# Mutating a nanobody against a FeoA domain protein

The surface this nanobody covers, on a FeoA domain protein from Eubacteriales, is a largely hydrophobic patch of beta strands, bordered by a short glycine- and serine-rich loop and by a helix.

Target sequence: MRSLAQLERDEKCRVERLLLAGDMKRRLMDLGFTKGTTVTCVLCGSGIKAYLVRGAVIALRNEDADKVPVSEIKN

Starting nanobody: EVQLVESGGGLVQPGGSLRLSCVGSGRMSDVVLMGWYRQAPGQEPEFLARILSDGYTDYADSVKGRFTISRDLAKSTVYLQMDYLKPEDTAVYYCNAQRAGGIFEAWGQGTQVTVSS

The two are predicted to dock like this:
Amino acid sequence: MRSLAQLERDEKCRVERLLLAGDMKRRLMDLGFTKGTTVTCVLCGSGIKAYLVRGAVIALRNEDADKVPVSEIKN
Amino acid sequence: EVQLVESGGGLVQPGGSLRLSCVGSGRMSDVVLMGWYRQAPGQEPEFLARILSDGYTDYADSVKGRFTISRDLAKSTVYLQMDYLKPEDTAVYYCNAQRAGGIFEAWGQGTQVTVSS
């Protein structure tokens, strides 16, 4: 299963769930990282990426983004 | 916390150049994303450029080829080089900094750029 950390620049995906725990999970849910939400990778670094979610750009380190499974957006 | 101060704005003729600076202080080591935005009176804020902590950059289509974001890690400073300035670039320019996960986001007070003959 792919994760947010594996997205390429400009790739869009849909969030499946959050395997994170604690305050980070709660924070990401509040920002819109919830099942079914579309997320776009807008900038890809070597250990960190920036994502467009619900109109906001949020940077995540790859270790956190790896805990967010995603699916392809189907036509 | 993180505090940001922009400088380098001013009055410039069309076709001219300016370099804006954004100096950060406080806990800058946790900042992973910095960017520049602008707002003209009566307009919504407009994204211009952003830079990740590892140096990767992104630009709005409206400024590609004219604006360049860069940084000096030793000085905790991000720059916006603006070339070929047009009257439409007249606005207050803001610097922004974000920690991972968007836990904290800081904004500067802004610096005025006026492009007029």
């Amino acid at each position: 299963m792919r994760s947010l950390a594996q997205l390429e620049r400009d790739e869009k995906c849909r969030v499946e769930r959050l395997l994170l725990a604690g305050d980070m999970k709660r924070r990401l849910m509040d920002l819109g990282f919830t099942k079914g939400t579309t997320v776009t990778c807008v900038l890809c670094g070597s250990g960190i990426k920036a994502y467009l979610v619900r109109g906001a750009v949020i940077a995540l380190r790859n270790e956190d983004a790896d805990k967010v499974p995603v699916s392809e957006i189907k036509n | 916390e993180v505090q940001l101060v922009e400088s380098g704005g001013g009055l410039v003729q069309p076709g001219g150049s300016l370099r804006l600076s954004c100096v950060g202080s406080g806990r800058m080591s946790d900042v992973v994303l910095m960017g520049w935005y602008r707002q003209a009176p009566g307009q919504e804020p407009e994204f211009l450029a952003r830079i990740l902590s590892d140096g990767y950059t992104d630009y709005a289509d409206s400024v590609k080829g004219r604006f360049t974001i860069s940084r000096d890690l030793a000085k905790s400073t991000v720059y916006l080089q603006m070339d070929y300035l047009k009257p439409e670039d007249t606005a207050v320019y803001y610097c922004n900094a974000q920690r991972a996960g968007g836990i904290f986001e800081a904004w500067g007070q802004g610096t005025q750029v006026t492009v007029s003959s």

At the outset, binder V32 and L33 in CDR1, with R50 and L52 in CDR2, cover target strand residues L43, I48, V57 and A59. Binder D54 meets the target loop at G45 and S46. In CDR3, Q98 hydrogen-bonds to the backbone of target V57 and A59, while I103 rests against R27 in the target helix. Numbering is sequential along each chain and follows no antibody scheme.

Nothing here is measured in a lab: every structure and outcome is computed. Each design is compared with the parent sequence, meaning the best one so far.

## Design 1: L33F

Is the L33F variant a stronger binder, a weaker binder, or unchanged?

Prediction: A far weaker binder. Binder L33 sits against target A59, and with phenylalanine there is no reliable model of the complex. The ring may be too bulky to lie so close to the strand. L33 stays.

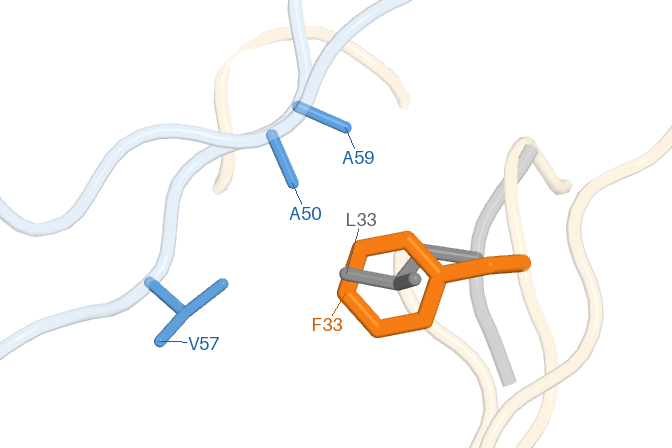
L33F beside target A50, V57 and A59, with the old side chain gray, the new one orange and target residues blue. These views use one predicted model apiece and draw its polar contacts as dashes; a bond that most other predictions lack is treated as absent in the text.

## Design 2: S53I and I103P

If we introduce S53I and I103P, does binding go down?

Prediction: No, modelled binding goes up. Binder position 53 only grazes target I48 with either side chain. Position 103 moves from target R27 to L31, a plausible partner for proline's nonpolar ring, and binder D54 loses one hydrogen bond to target S46. This comparison cannot separate the two mutations, and both carry forward.

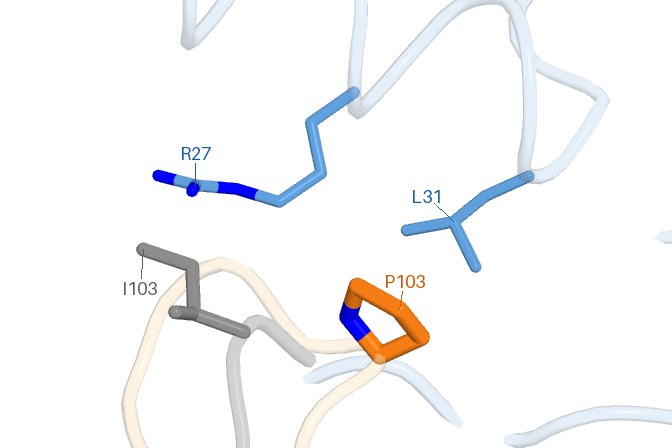
I103P with target R27 and L31, the old binder overlaid on the new pose.

## Design 3: Y56A

Would Y56A be preferred over the parent sequence for engaging the target?

Prediction: Yes, it is expected to bind better. In CDR2, Y56 lies against target C44 and G45, whereas alanine just brushes L43 and C44. Since less contact does better, the ring may hinder the seating of neighbouring residues. Y56A is kept.

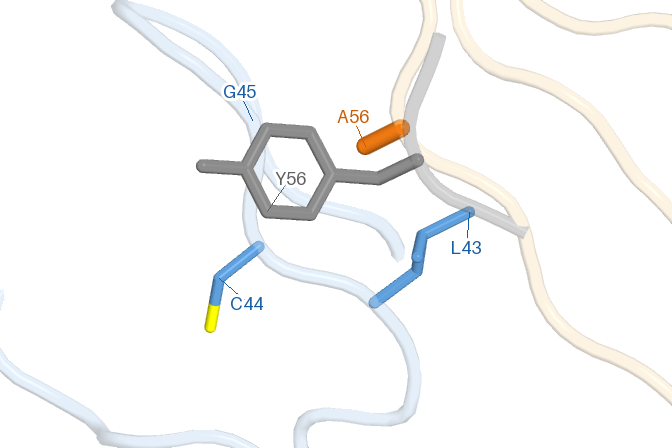
Y56A beside target L43, C44 and G45.

## Design 4: G101K

What is the binding outcome of G101K?

Prediction: A computed improvement. Binder G101 makes a backbone-to-backbone hydrogen bond with target A59, while lysine finds no lasting partner. Elsewhere, binder D30 gains a salt bridge to target R61, and binder V32 settles against A59 and R61. Binder T57 loses a backbone hydrogen bond to target R9, and binder P103 leaves target L31.

The benefit therefore looks indirect: replacing a flexible glycine may reshape CDR3 and bring CDR1 closer. G101K joins the parent sequence.

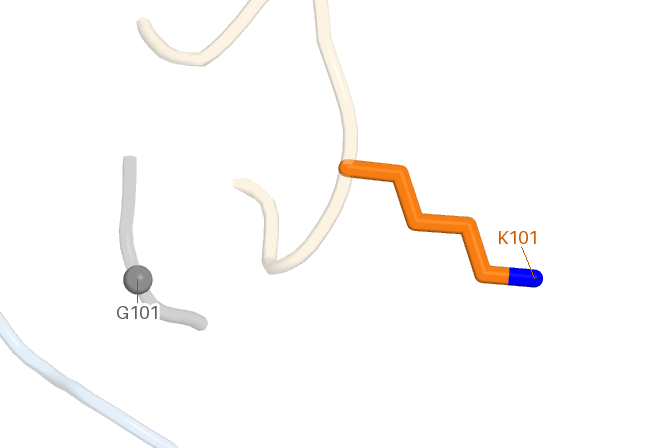
G101K, the old binder overlaid on the new pose, with no target residue near enough to draw.

## Design 5: A56Y

Where does A56Y belong: stronger binder, weaker binder, or no change?

Prediction: Weaker, by a wide margin. The light touch of binder A56 on target L43 and C44 gives way to a complex that cannot be placed with confidence. Earlier designs accommodate this tyrosine, so the arrangement that comes with K101 may leave less room for it. A56 stays.

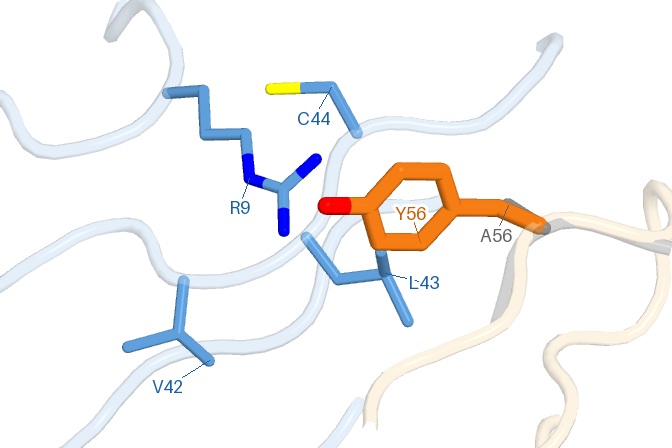
A56Y overlaid on the earlier design's pose, near target R9, V42, L43 and C44.

## Design 6: V32L and F104Y

Does binding fall if we introduce V32L and F104Y?

Prediction: Yes, modelled binding drops steeply. In the parent sequence, binder V32 fits against target I48, A59 and R61, and binder F104 against helix residues D23, M24 and R27. The variant has no dependable pose. Either larger side chain could crowd its site, so neither can be singled out, and both mutations are dropped.

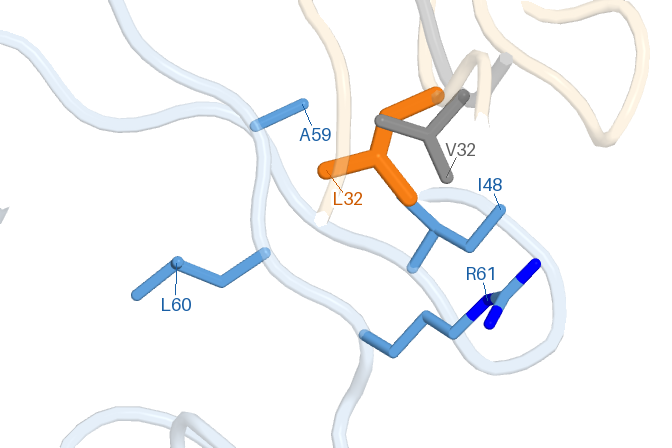
V32L overlaid on the earlier design's pose, near target I48, A59, L60 and R61.

## Design 7: I53S

Would I53S engage the target better than the parent sequence?

Prediction: No, neither is expected to bind better. Both side chains skim target I48, and binder D54 adds a contact with target S46. This indifference suggests that I103P supplies the gain in design 2, although the surrounding sequence now differs. I53 remains.

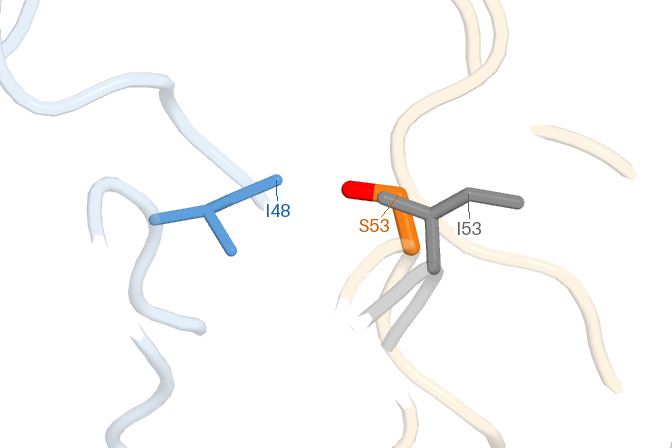
I53S beside target I48.

## Design 8: F104L

What does F104L do to binding?

Prediction: No meaningful shift. Binder residue 104 trades target D23, M24 and R27 for hydrophobic L31. The backbones of binder R99 and A100 gain hydrogen bonds to target R27, and binder D54 reaches target I48. Meanwhile, target R61 loses its salt bridge with binder D30 and its contact with A100. Gains and losses appear to cancel, and F104 stays.

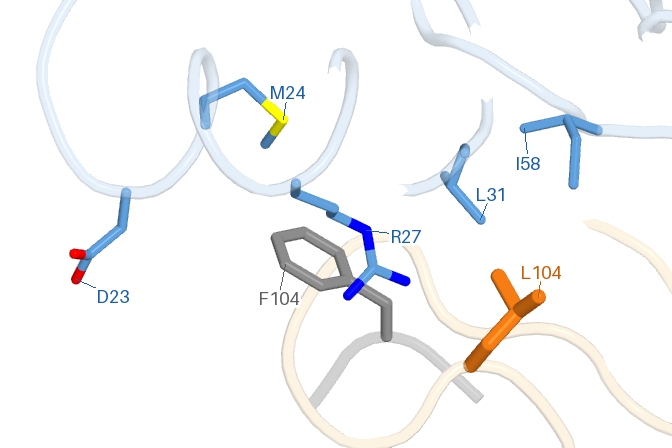
F104L with target D23, M24, R27, L31 and I58.

## Design 9: D54E

Does D54E make a stronger binder, a weaker binder, or no difference?

Prediction: A stronger binder. Binder D54 touches target G45 and hydrogen-bonds to the backbone of S46. Glutamate lies along the whole stretch from G45 to I48, bonding to the backbone of S46, G47 and I48 and to the S46 side chain. Binder L52 also picks up target C44.

The extra methylene probably lets the carboxylate reach several backbone NH groups, which suit a negative charge. D54E carries forward.

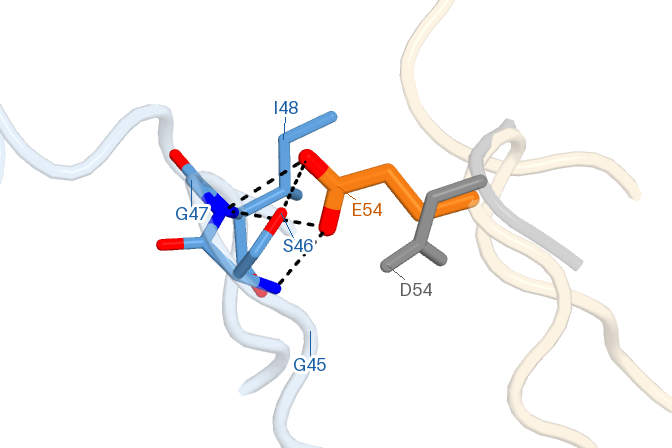
D54E with target G45, S46, G47 and I48.

## Design 10: A56L

If we introduce A56L, does binding weaken?

Prediction: No, it holds steady in the model. Leucine makes fuller contact with target C44 than alanine does, but binder L52 loses that same partner, and binder E54 loses its packing and side-chain hydrogen bond with target S46. The added bulk seems merely to exchange contacts. A56 stays.

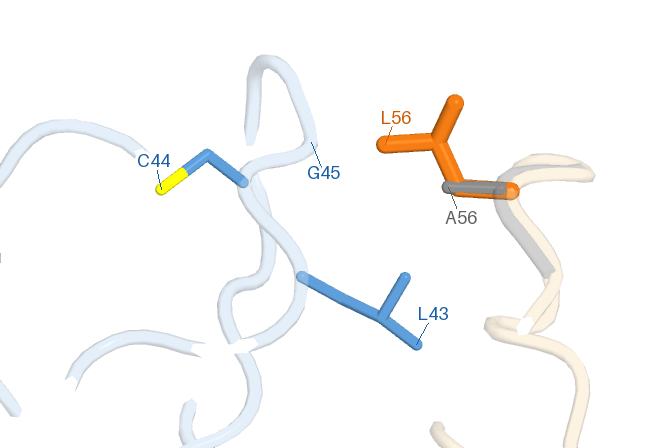
A56L beside target L43, C44 and G45.

## Design 11: F104M

Would F104M be preferred over the parent sequence?

Prediction: No, the parent sequence is expected to bind better. Where phenylalanine covers target D23, M24 and R27, methionine only grazes R27. The salt bridges from binder D30 to target R61 and binder E105 to target R27 disappear. Unlike leucine, this flexible chain brings no replacement contacts, which may explain the difference. F104 is retained.

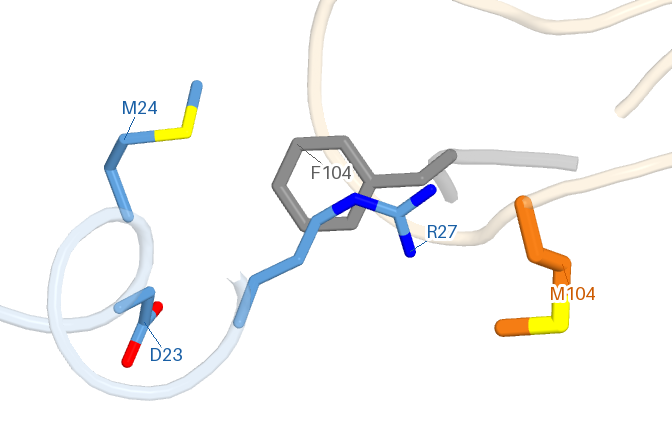
F104M with target D23, M24 and R27.

## Design 12: F104P

How does binding respond to F104P?

Prediction: With a computed reduction. Proline keeps none of phenylalanine's contacts with the target helix. Binder E105 loses its salt bridge to target R27, and binder E54 a hydrogen bond to target S46. New packing of binder L52 on target K49 and a salt bridge from binder D58 to target R9 apparently fail to compensate. The mutation is dropped.

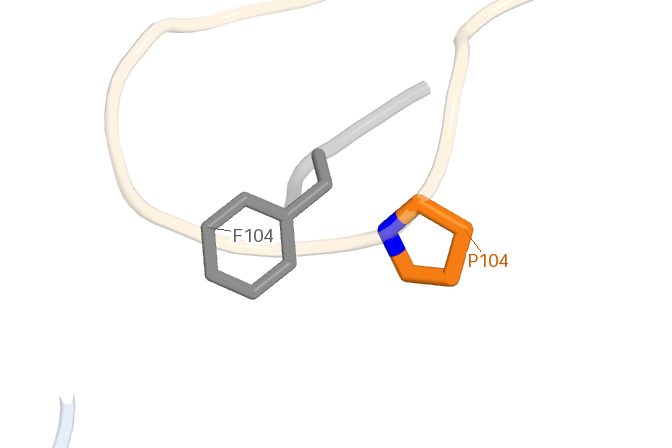
F104P, the old binder overlaid on the new pose, with no target residue near enough to draw.

## Design 13: L52K and I53M

How do L52K and I53M together sort: stronger, weaker, or unchanged?

Prediction: Much weaker, with no trustworthy pose. Binder L52 normally covers target L43, C44 and I48, while I53 hardly reaches I48. A charge on that hydrophobic patch is the likelier cause, but neither mutation is tested alone. Neither is kept.

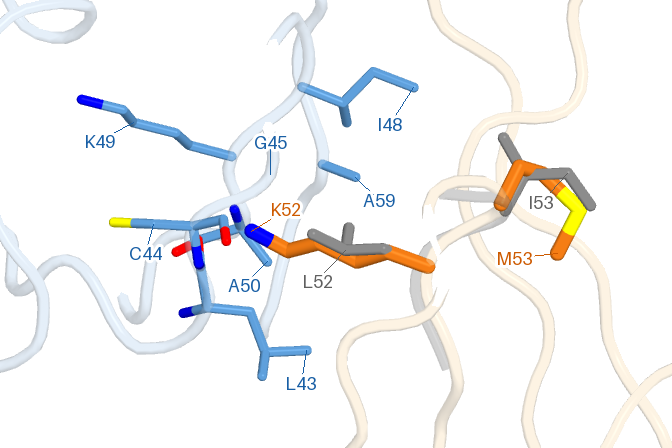
L52K and I53M overlaid on the earlier design's pose, near target residues including L43, C44 and I48.

## Design 14: E54S

Does binding go down with E54S?

Prediction: Yes, modelled binding falls sharply. Binder E54 holds target G45 through I48 with packing and hydrogen bonds, and with serine the nanobody's placement becomes uncertain. Short and uncharged, serine probably cannot grip the loop as either acid does. E54 stays.

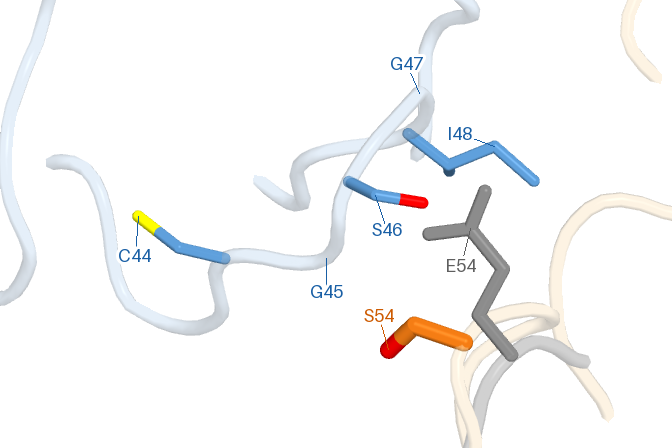
E54S overlaid on the earlier design's pose, beside target C44 through I48.

## Design 15: T57A

Is T57A preferable to the parent sequence for engaging the target?

Prediction: No, the two are expected to bind about equally. Binder T57 lightly touches target R9 and L43, and alanine still brushes L43, which suggests a peripheral position. The salt bridge from binder E105 to target R27 is lost without evident cost. T57 remains.

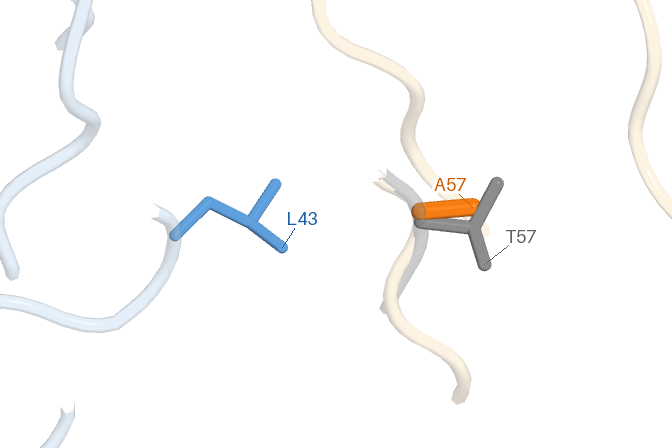
T57A beside target L43.

## Design 16: S29P and L52V

What is the binding outcome of S29P with L52V?

Prediction: A computed reduction. Binder position 29 keeps its backbone hydrogen bond to target R61, while the shorter V52 holds target L43 and I48 but loses C44. Binder D30 loses its salt bridge, F104 swaps target D23 and M24 for L31, and the backbones of binder R99 and G102 gain hydrogen bonds to target R27. A stiffer CDR1 or thinner packing at 52 could be responsible. Both mutations are dropped.

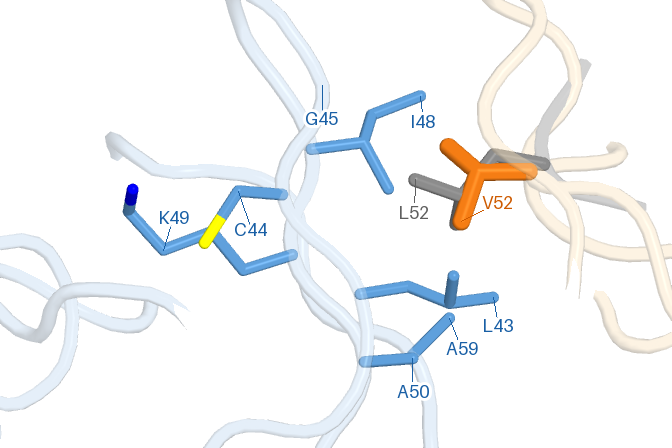
L52V among target residues including L43, C44 and I48.

## The resulting nanobody

Design 9 is the best overall, carrying S53I, D54E, Y56A, G101K and I103P. Its interface is modelled with confidence, and it is predicted to bind far better than the starting nanobody.

Final sequence: EVQLVESGGGLVQPGGSLRLSCVGSGRMSDVVLMGWYRQAPGQEPEFLARILIEGATDYADSVKGRFTISRDLAKSTVYLQMDYLKPEDTAVYYCNAQRAKGPFEAWGQGTQVTVSS

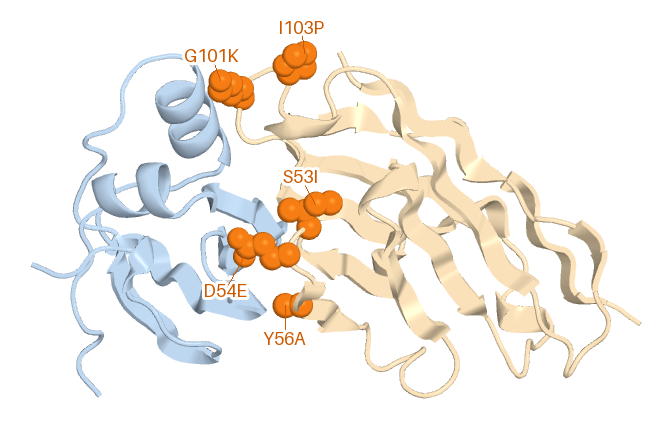
The final complex, target pale blue and binder pale orange, with side chains that differ from the start as orange spheres.

## What this target wants from a binder

On the target strands, the predictions favor moderately sized aliphatic side chains: binder V32, L33 and L52 over target L43, C44, I48 and A59. Binder R50 and Q98 add packing and backbone bonding, though neither is varied. At the target's G45 to I48 stretch, they favor an acid at binder position 54, with glutamate ahead of aspartate.

Toward the helix, they favor a hydrophobic residue at binder 104 that stays in contact, either phenylalanine or leucine. Binder K101, and probably P103, seem to help through loop shape. Alanine or leucine suits position 56, while 53 and 57 tolerate the swaps tried. Salt bridges to target R27 and R61 border the site, but each is absent from a design that fares as well as its parent sequence.

The predictions argue against phenylalanine at binder 33, serine at 54, tyrosine at 56, and methionine or proline at 104. They also disfavor three pairs whose individual effects remain unresolved: V32L with F104Y, L52K with I53M, and S29P with L52V.